Designing a minibinder against a phage XkdN-like protein

This site on a phage XkdN-like protein mixes nonpolar side chains with hydroxyl groups, charged residues and loop backbone. The chemical problem is to cover the greasy surface without stranding polar groups away from water or a partner.

Target sequence: MDKDKSEVFKSFTNKAIKRFQEKKVRKYRTLHIPSLDENIKIRNLDYPEIVECTEIEDENDPNAADKYTIYLAVVEPNLKEVAQEMMNQGLIQTYPEVVNIFEMSEITEIATEIMKLSGVLGNKKVTVVEELKNS

Starting binder, a helical protein of 83 residues: SKRERLERRLDEIEDRFADLGVPADVIIRAVGEITSDPEEAVDMLQQIADEVEAANRAAGGSMSPLEAFFEAMKLVRELRKAR

Backbone model:
Amino acid sequence: MDKDKSEVFKSFTNKAIKRFQEKKVRKYRTLHIPSLDENIKIRNLDYPEIVECTEIEDENDPNAADKYTIYLAVVEPNLKEVAQEMMNQGLIQTYPEVVNIFEMSEITEIATEIMKLSGVLGNKKVTVVEELKNS
Amino acid sequence: SKRERLERRLDEIEDRFADLGVPADVIIRAVGEITSDPEEAVDMLQQIADEVEAANRAAGGSMSPLEAFFEAMKLVRELRKAR
Repeated sequence: MDKDKSEVFKSFTNKAIKRFQEKKVRKYRTLHIPSLDENIKIRNLDYPEIVECTEIEDENDPNAADKYTIYLAVVEPNLKEVAQEMMNQGLIQTYPEVVNIFEMSEITEIATEIMKLSGVLGNKKVTVVEELKNS
Repeated sequence: SKRERLERRLDEIEDRFADLGVPADVIIRAVGEITSDPEEAVDMLQQIADEVEAANRAAGGSMSPLEAFFEAMKLVRELRKAR
């Protein structure tokens, strides 16, 4: 065994472990949804949930992963209860279809905010600089 | 030292993912589940960064951070299957 290489990757592995230990503390954020003039509350995802989202594929819906991400992470309103009521009225056939109440541009934006809150998407190095460029 | 070189390679790869809008820690953890060999892990991470950047160039530089993250995780799964 190469102990020097193992020690380098214990440091690198410790970075990853530390990040996931921080994610065990639940984080929440409120988003305003313009098309509905309503707010929703999202939570962060843990590692197994993030992996599950990355595995969603649908040939007929390029946004399927984004929709699943939203379905999983929205805590207010209770999307399962909303979905049940919409199913009772015959408006949808499956629970995750409730996410279709959002516009497509909102779906992508909400999923992005969930992944930012989950620590998956970086926002420290790039987005701050762009706010300074207009006069 | 060889240790310092691996750490610099990892830092550079993390910066490349950050330039795509993706902090690399989920990707690093997923690669760490494939291999415990630090050189192999860094080689895999470099390959993933290379291929995501190539996919972004093929898309005319239009890949969103979320698309880049999903593509990276798809490549992790492909590397796992290839072992």

Nothing here is measured experimentally; both structures and binding effects are computational predictions. Each mutant is made from, and compared with, the best design so far. Substitutions are always in the binder.

1. Glu33 in helix 2 hydrogen-bonds to and rests against target Tyr47, while Ala41 in helix 3 contacts target Phe9. What follows from changing Glu33 to Tyr and Ala41 to Met? Result: Predicted binding is reduced, and the starting design stays. The mutant cannot be placed reliably on the target. A lost hydrogen bond or crowding by either larger side chain could be responsible.

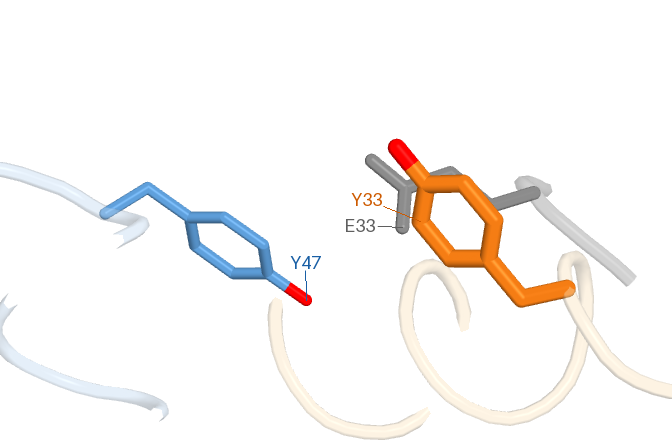
Glu33 to Tyr beside target Tyr47, with the old side chain gray, the new one orange and target residues blue. Throughout, dashed lines are the polar contacts of just the one model drawn; the text counts only contacts that most of the models share.

2. Met73 in helix 4 lies against target Thr54. How does Met73 to Gln fare? Result: The mutant is predicted to bind far worse and is dropped. Its position on the target is uncertain. Glutamine is similar in length to methionine, so the likely problem is a polar amide where nonpolar contact is needed.

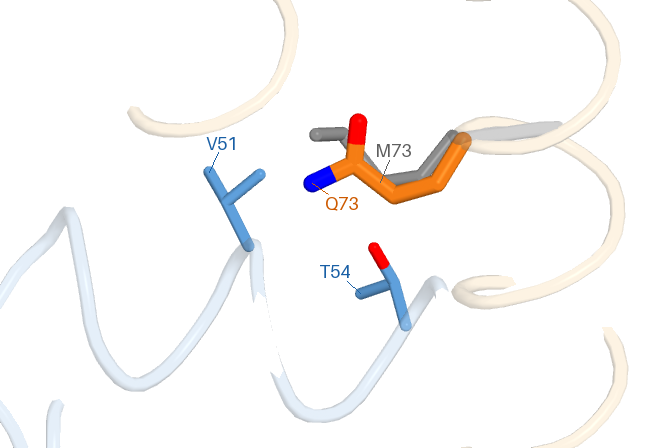
Met73 to Gln, overlaid on the earlier design's pose, with target Val51 and Thr54.

3. Arg77 in helix 4 hydrogen-bonds to the backbone and side chain of target Thr54 and leans on target Glu55. What does Arg77 to Glu do? Result: It is predicted to be very harmful, so arginine stays. No dependable binding arrangement emerges. Glutamate cannot donate arginine's hydrogen bonds and is probably repelled by target Glu55 and Glu57.

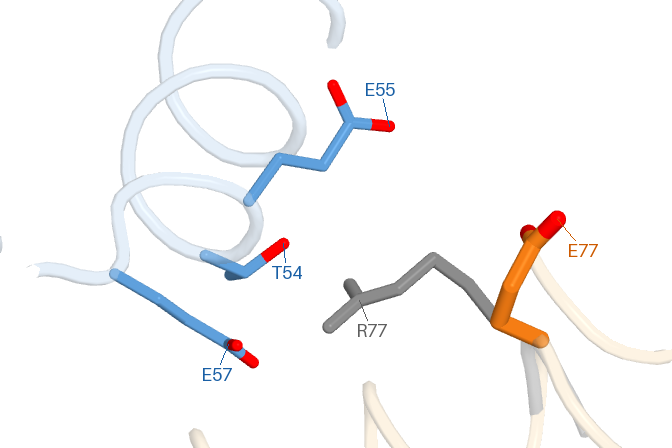
Arg77 to Glu, overlaid on the earlier design's pose, with target Thr54, Glu55 and Glu57.

4. Leu45 in helix 3 has no consistent contact with the target. Does Leu45 to Pro matter? Result: Predicted binding is about unchanged, and leucine is retained. The binder shifts, losing hydrogen bonds from its Gly21 to target Gly122 and its Glu33 to target Tyr47, plus contact between its Pro23 and target Leu121. Proline may distort the helix, but the contacts do not explain why these losses cost so little.

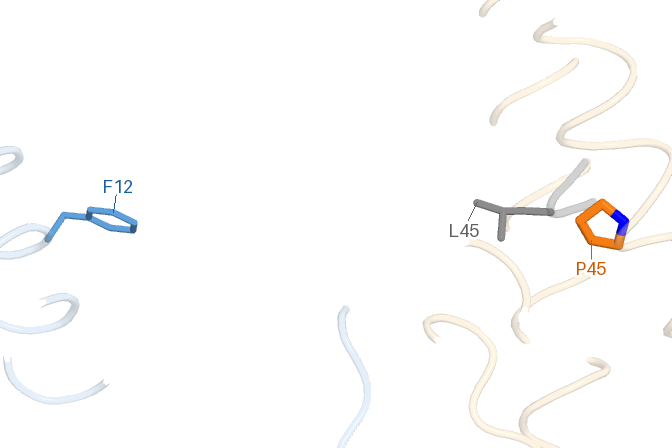
Leu45 to Pro, with target Phe12.

5. Pro38 in helix 3 only grazes target Lys5, Ser6 and Phe9. What is the effect of Pro38 to Phe? Result: It is predicted to be harmless but is not adopted. The ring finds no lasting partner, the binder moves, and its Glu33 loses the hydrogen bond to target Tyr47. Position 38 seems peripheral.

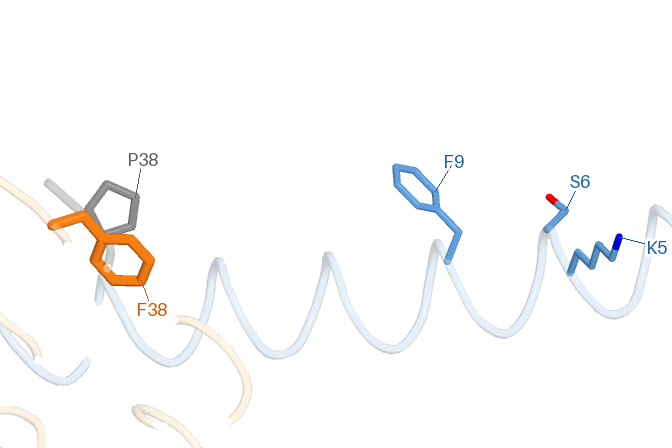
Pro38 to Phe, with target Lys5, Ser6 and Phe9.

6. Glu67 in helix 4 has no regular partner on the target. How does Glu67 to Arg fare? Result: The modelled interface improves, and this mutant becomes the best design so far. Arg67 forms a salt bridge with target Asp66. The gain probably comes from replacing a like charge near that aspartate with a long, positive side chain.

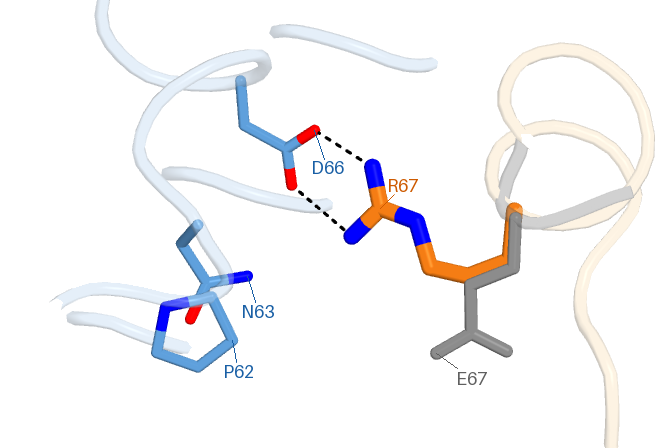
Glu67 to Arg, with target Pro62, Asn63 and Asp66.

7. Arg29 in helix 2 rests against target Tyr47, while Glu51 in helix 3 makes no sustained target contact. What happens with Arg29 to Lys and Glu51 to Gln? Result: Predicted binding is reduced, and neither is kept. Lys29 still meets target Tyr47, but the binder shifts and its Lys74 reaches target Glu57. Lysine may imperfectly replace arginine's flat guanidinium group, although the two substitutions cannot be separated.

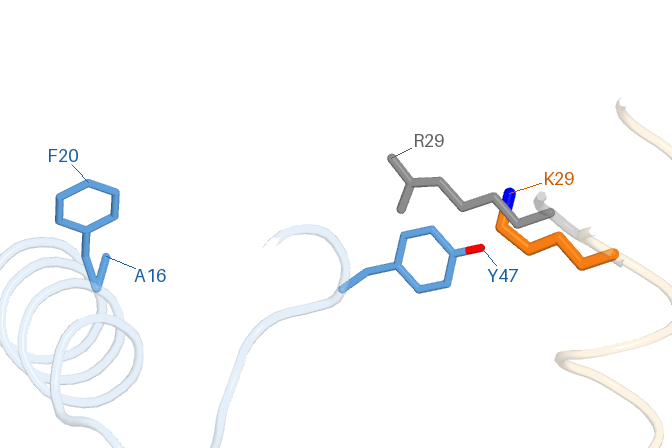
Arg29 to Lys, with target Ala16, Phe20 and Tyr47.

8. Leu79 in helix 4 does not consistently touch the target. What comes of Leu79 to Phe? Result: The mutant is predicted to bind worse and is set aside. Phe79 also stays out of the interface, while binder Arg67 gains a hydrogen bond to the backbone of target Pro62. These contacts leave the decline unexplained.

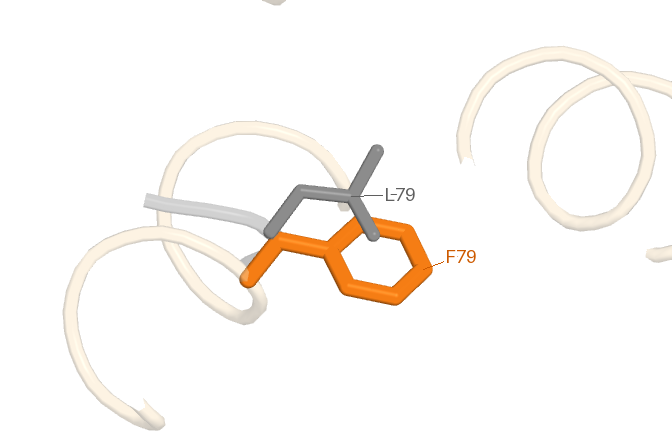
Leu79 to Phe, with no target residue near enough to draw.

9. Phe70 in helix 4 nestles against target Thr54, Ala65 and Met115. What does adding a hydroxyl, through Phe70 to Tyr, do? Result: The modelled interface deteriorates, so phenylalanine stays. Tyr70 keeps target Thr54 and Ala65 and hydrogen-bonds to target Asp66, but loses target Met115. The new bond apparently fails to repay the lost nonpolar contact and the cost of taking a hydroxyl out of water.

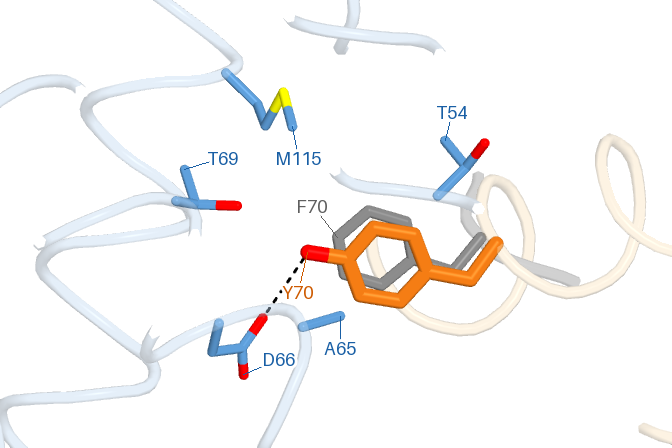
Phe70 to Tyr, with target Thr54, Ala65, Asp66, Thr69 and Met115.

10. Arg29 to Gly removes a helix 2 side chain that lies against target Tyr47. How does the design respond? Result: Predicted binding is greatly reduced, and the mutant is discarded. Gly29 merely brushes target Thr13. The binder shifts, parting its Leu10 from target Phe12 and breaking the salt bridge between its Asp25 and target Arg19, though its Arg67 gains a hydrogen bond to the target Pro62 backbone. Lost packing and a more flexible helix may both contribute.

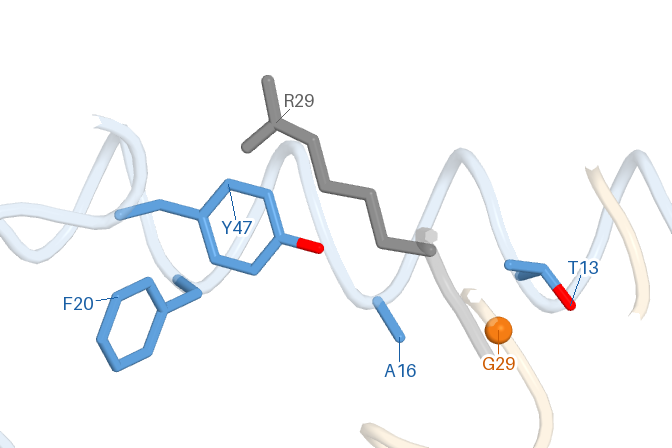
Arg29 to Gly, with target Thr13, Ala16, Phe20 and Tyr47.

11. What if the same neighbor of target Tyr47 has its charge reversed, through Arg29 to Glu? Result: This is predicted to be very harmful, and arginine remains. Glu29 holds no lasting target contact, and binder Glu33 loses its hydrogen bond to target Tyr47, although binder Arg67 again bonds to the target Pro62 backbone. Besides giving up packing, Glu29 may repel Glu33, one helical turn away.

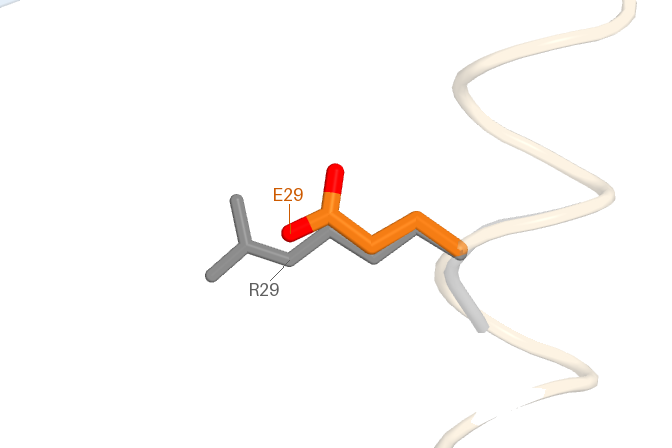
Arg29 to Glu, with the old binder overlaid on the new pose and no target residue near enough to draw.

12. Pro23, in the loop before helix 2, contacts target Val120 and Leu121, while Pro38 in helix 3 now has no stable target contact. How do Pro23 to Asn and Pro38 to Glu fare together? Result: Predicted binding is greatly improved, and both join Arg67 in the best design so far. Asn23 hydrogen-bonds to the backbone of target Gly119 and pairs backbone to backbone with target Val120, which it still lies against. Glu38 finds no steady partner, and binder Leu10, Asp25 and Val26 lose contact with target Phe12, Arg19 and Phe20, respectively. Asparagine offers the backbone NH that proline lacks, a plausible source of the gain, but neither substitution is tested alone.

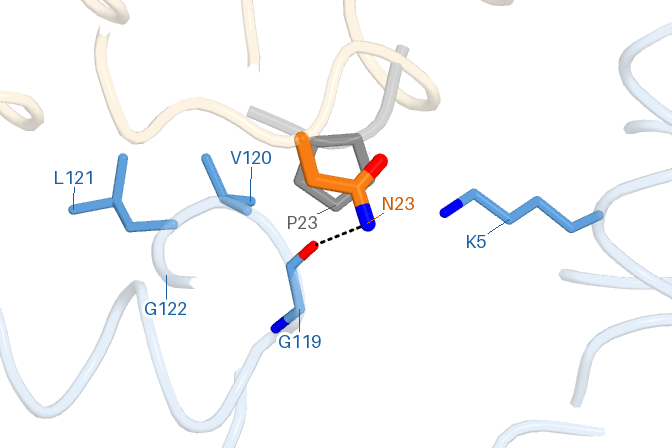
Pro23 to Asn, with target Lys5, Gly119, Val120, Leu121 and Gly122.

13. The binder's Phe70 ring still sits against target Thr54, Ala65 and Met115. What is the effect of Phe70 to Ser? Result: The modelled interface deteriorates sharply, and the substitution is rejected. Ser70 maintains none of those contacts. The binder moves, bringing its Leu10 against target Phe12 and its Glu14 into a salt bridge with target Lys15. Taken with the tyrosine mutant, this suggests that the position needs both bulk and nonpolar character.

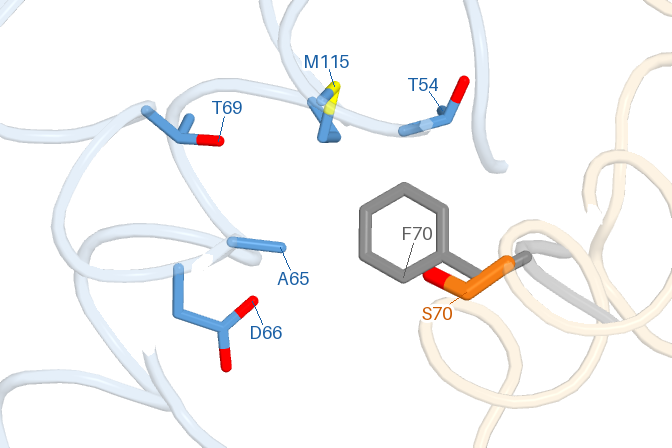
Phe70 to Ser, with target Thr54, Ala65, Asp66, Thr69 and Met115.

14. Asp11 in helix 1 lacks a regular target partner, and Ala30 in helix 2 just reaches target Tyr47. What follows from Asp11 to Glu and Ala30 to Ser? Result: Predicted binding is essentially unchanged, and neither is carried forward. Ser30 hydrogen-bonds to target Tyr47, binder Leu10 regains target Phe12, and Glu11 remains unengaged. The new bond may only replace one made with water.

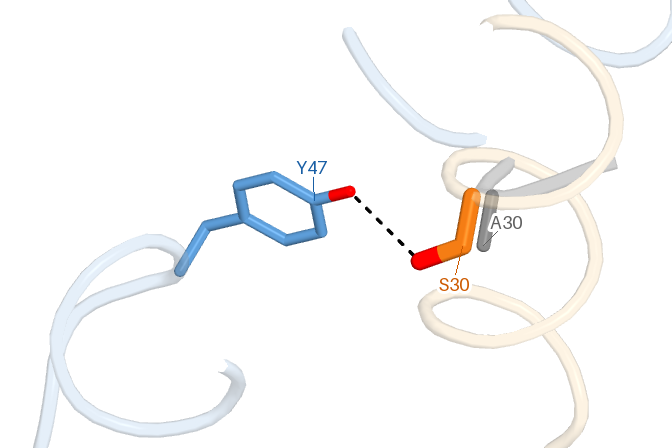
Ala30 to Ser, with target Tyr47.

15. Neither Leu10 in helix 1 nor Gly32 in helix 2 steadily touches the target in the best design so far. What do Leu10 to Ile and Gly32 to Phe do? Result: The pair is predicted to be harmless but is not kept. Neither new side chain engages the target, which probably explains the lack of effect.

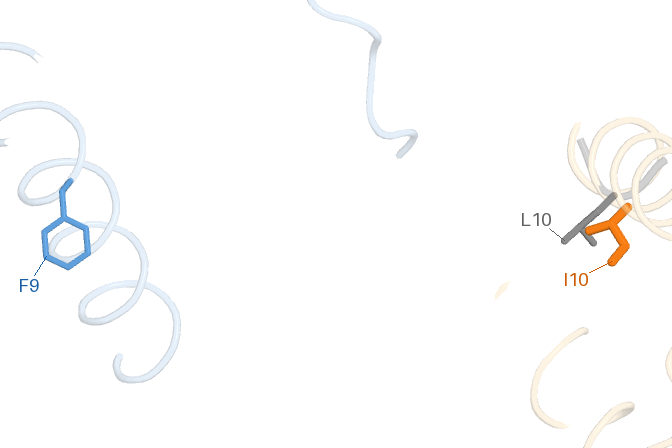
Leu10 to Ile, with target Phe9.

16. Binder loop residue Gly21 shares a backbone hydrogen bond with target Gly122, and Arg29 rests on target Tyr47. How do Gly21 to Phe and Arg29 to Ile fare? Result: The mutant is predicted to bind about as well and is not adopted. Phe21 keeps the backbone bond and lies along target Gly122, Asn123 and Lys124, while Ile29 contacts target Ala16, Ile17 and Tyr47. Binder Arg3 gains a hydrogen bond to target Ser11, and binder Glu7 and Leu10 meet target Phe12. Nonpolar packing may stand in for arginine, or the substitutions may offset each other.

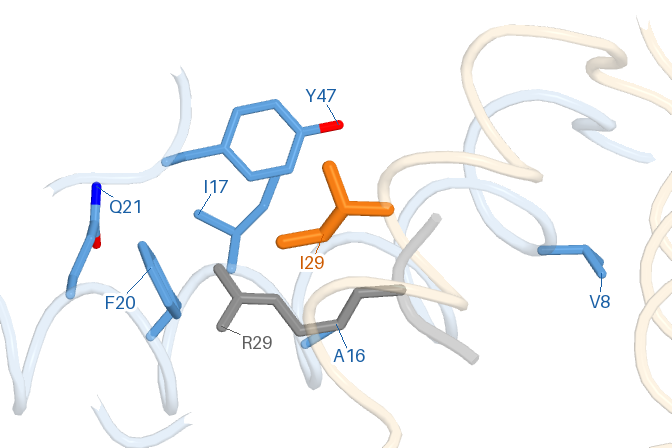
Arg29 to Ile, with target Val8, Ala16, Ile17, Phe20, Gln21 and Tyr47.

The best design overall carries Pro23 to Asn, Pro38 to Glu and Glu67 to Arg. It is predicted to bind far better than the starting design, and its interface is modelled with confidence.

Final sequence: SKRERLERRLDEIEDRFADLGVNADVIIRAVGEITSDEEEAVDMLQQIADEVEAANRAAGGSMSPLRAFFEAMKLVRELRKAR

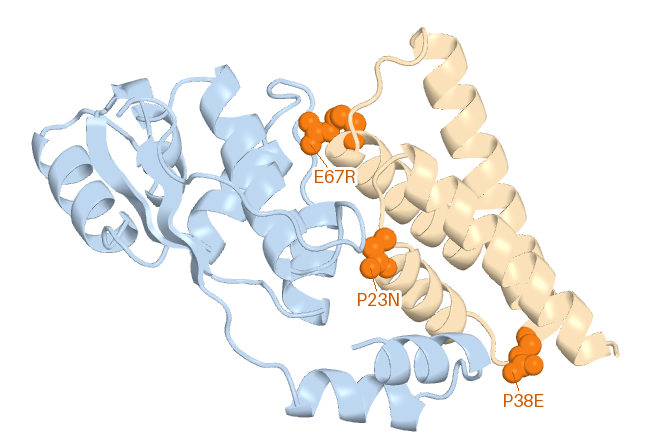
The final complex, with the target pale blue, the binder pale orange and side chains that differ from the start as orange spheres.

For this target, the predictions favor a nonpolar face on binder helix 4. Its Pro65, Leu66, Phe69, Phe70 and Met73 together cover target Ile50, Thr54, Ala65, Ala111, Met115, Val120 and Leu121. Arginines suit the acidic rim: binder Arg67 pairs with target Asp66, while binder Arg77 hydrogen-bonds to target Thr54 and pairs with target Glu57.

They also favor a binder loop that bonds to the target's backbone, with position 21 meeting target Gly122 and a hydrogen-bonding residue such as Asn23 meeting target Gly119 and Val120. On helix 2, Val26, Arg29 and Glu33 gather around target Tyr47. Position 29 appears to need a side chain that reaches this ring, though the lysine mutant suggests that contact alone is no guarantee.

The predictions argue against acidic residues at binder positions 29, 67 and 77, glycine at 29, and more polar replacements at 70 and 73. Added contacts do not by themselves improve predicted binding, particularly when they come at the expense of nonpolar packing.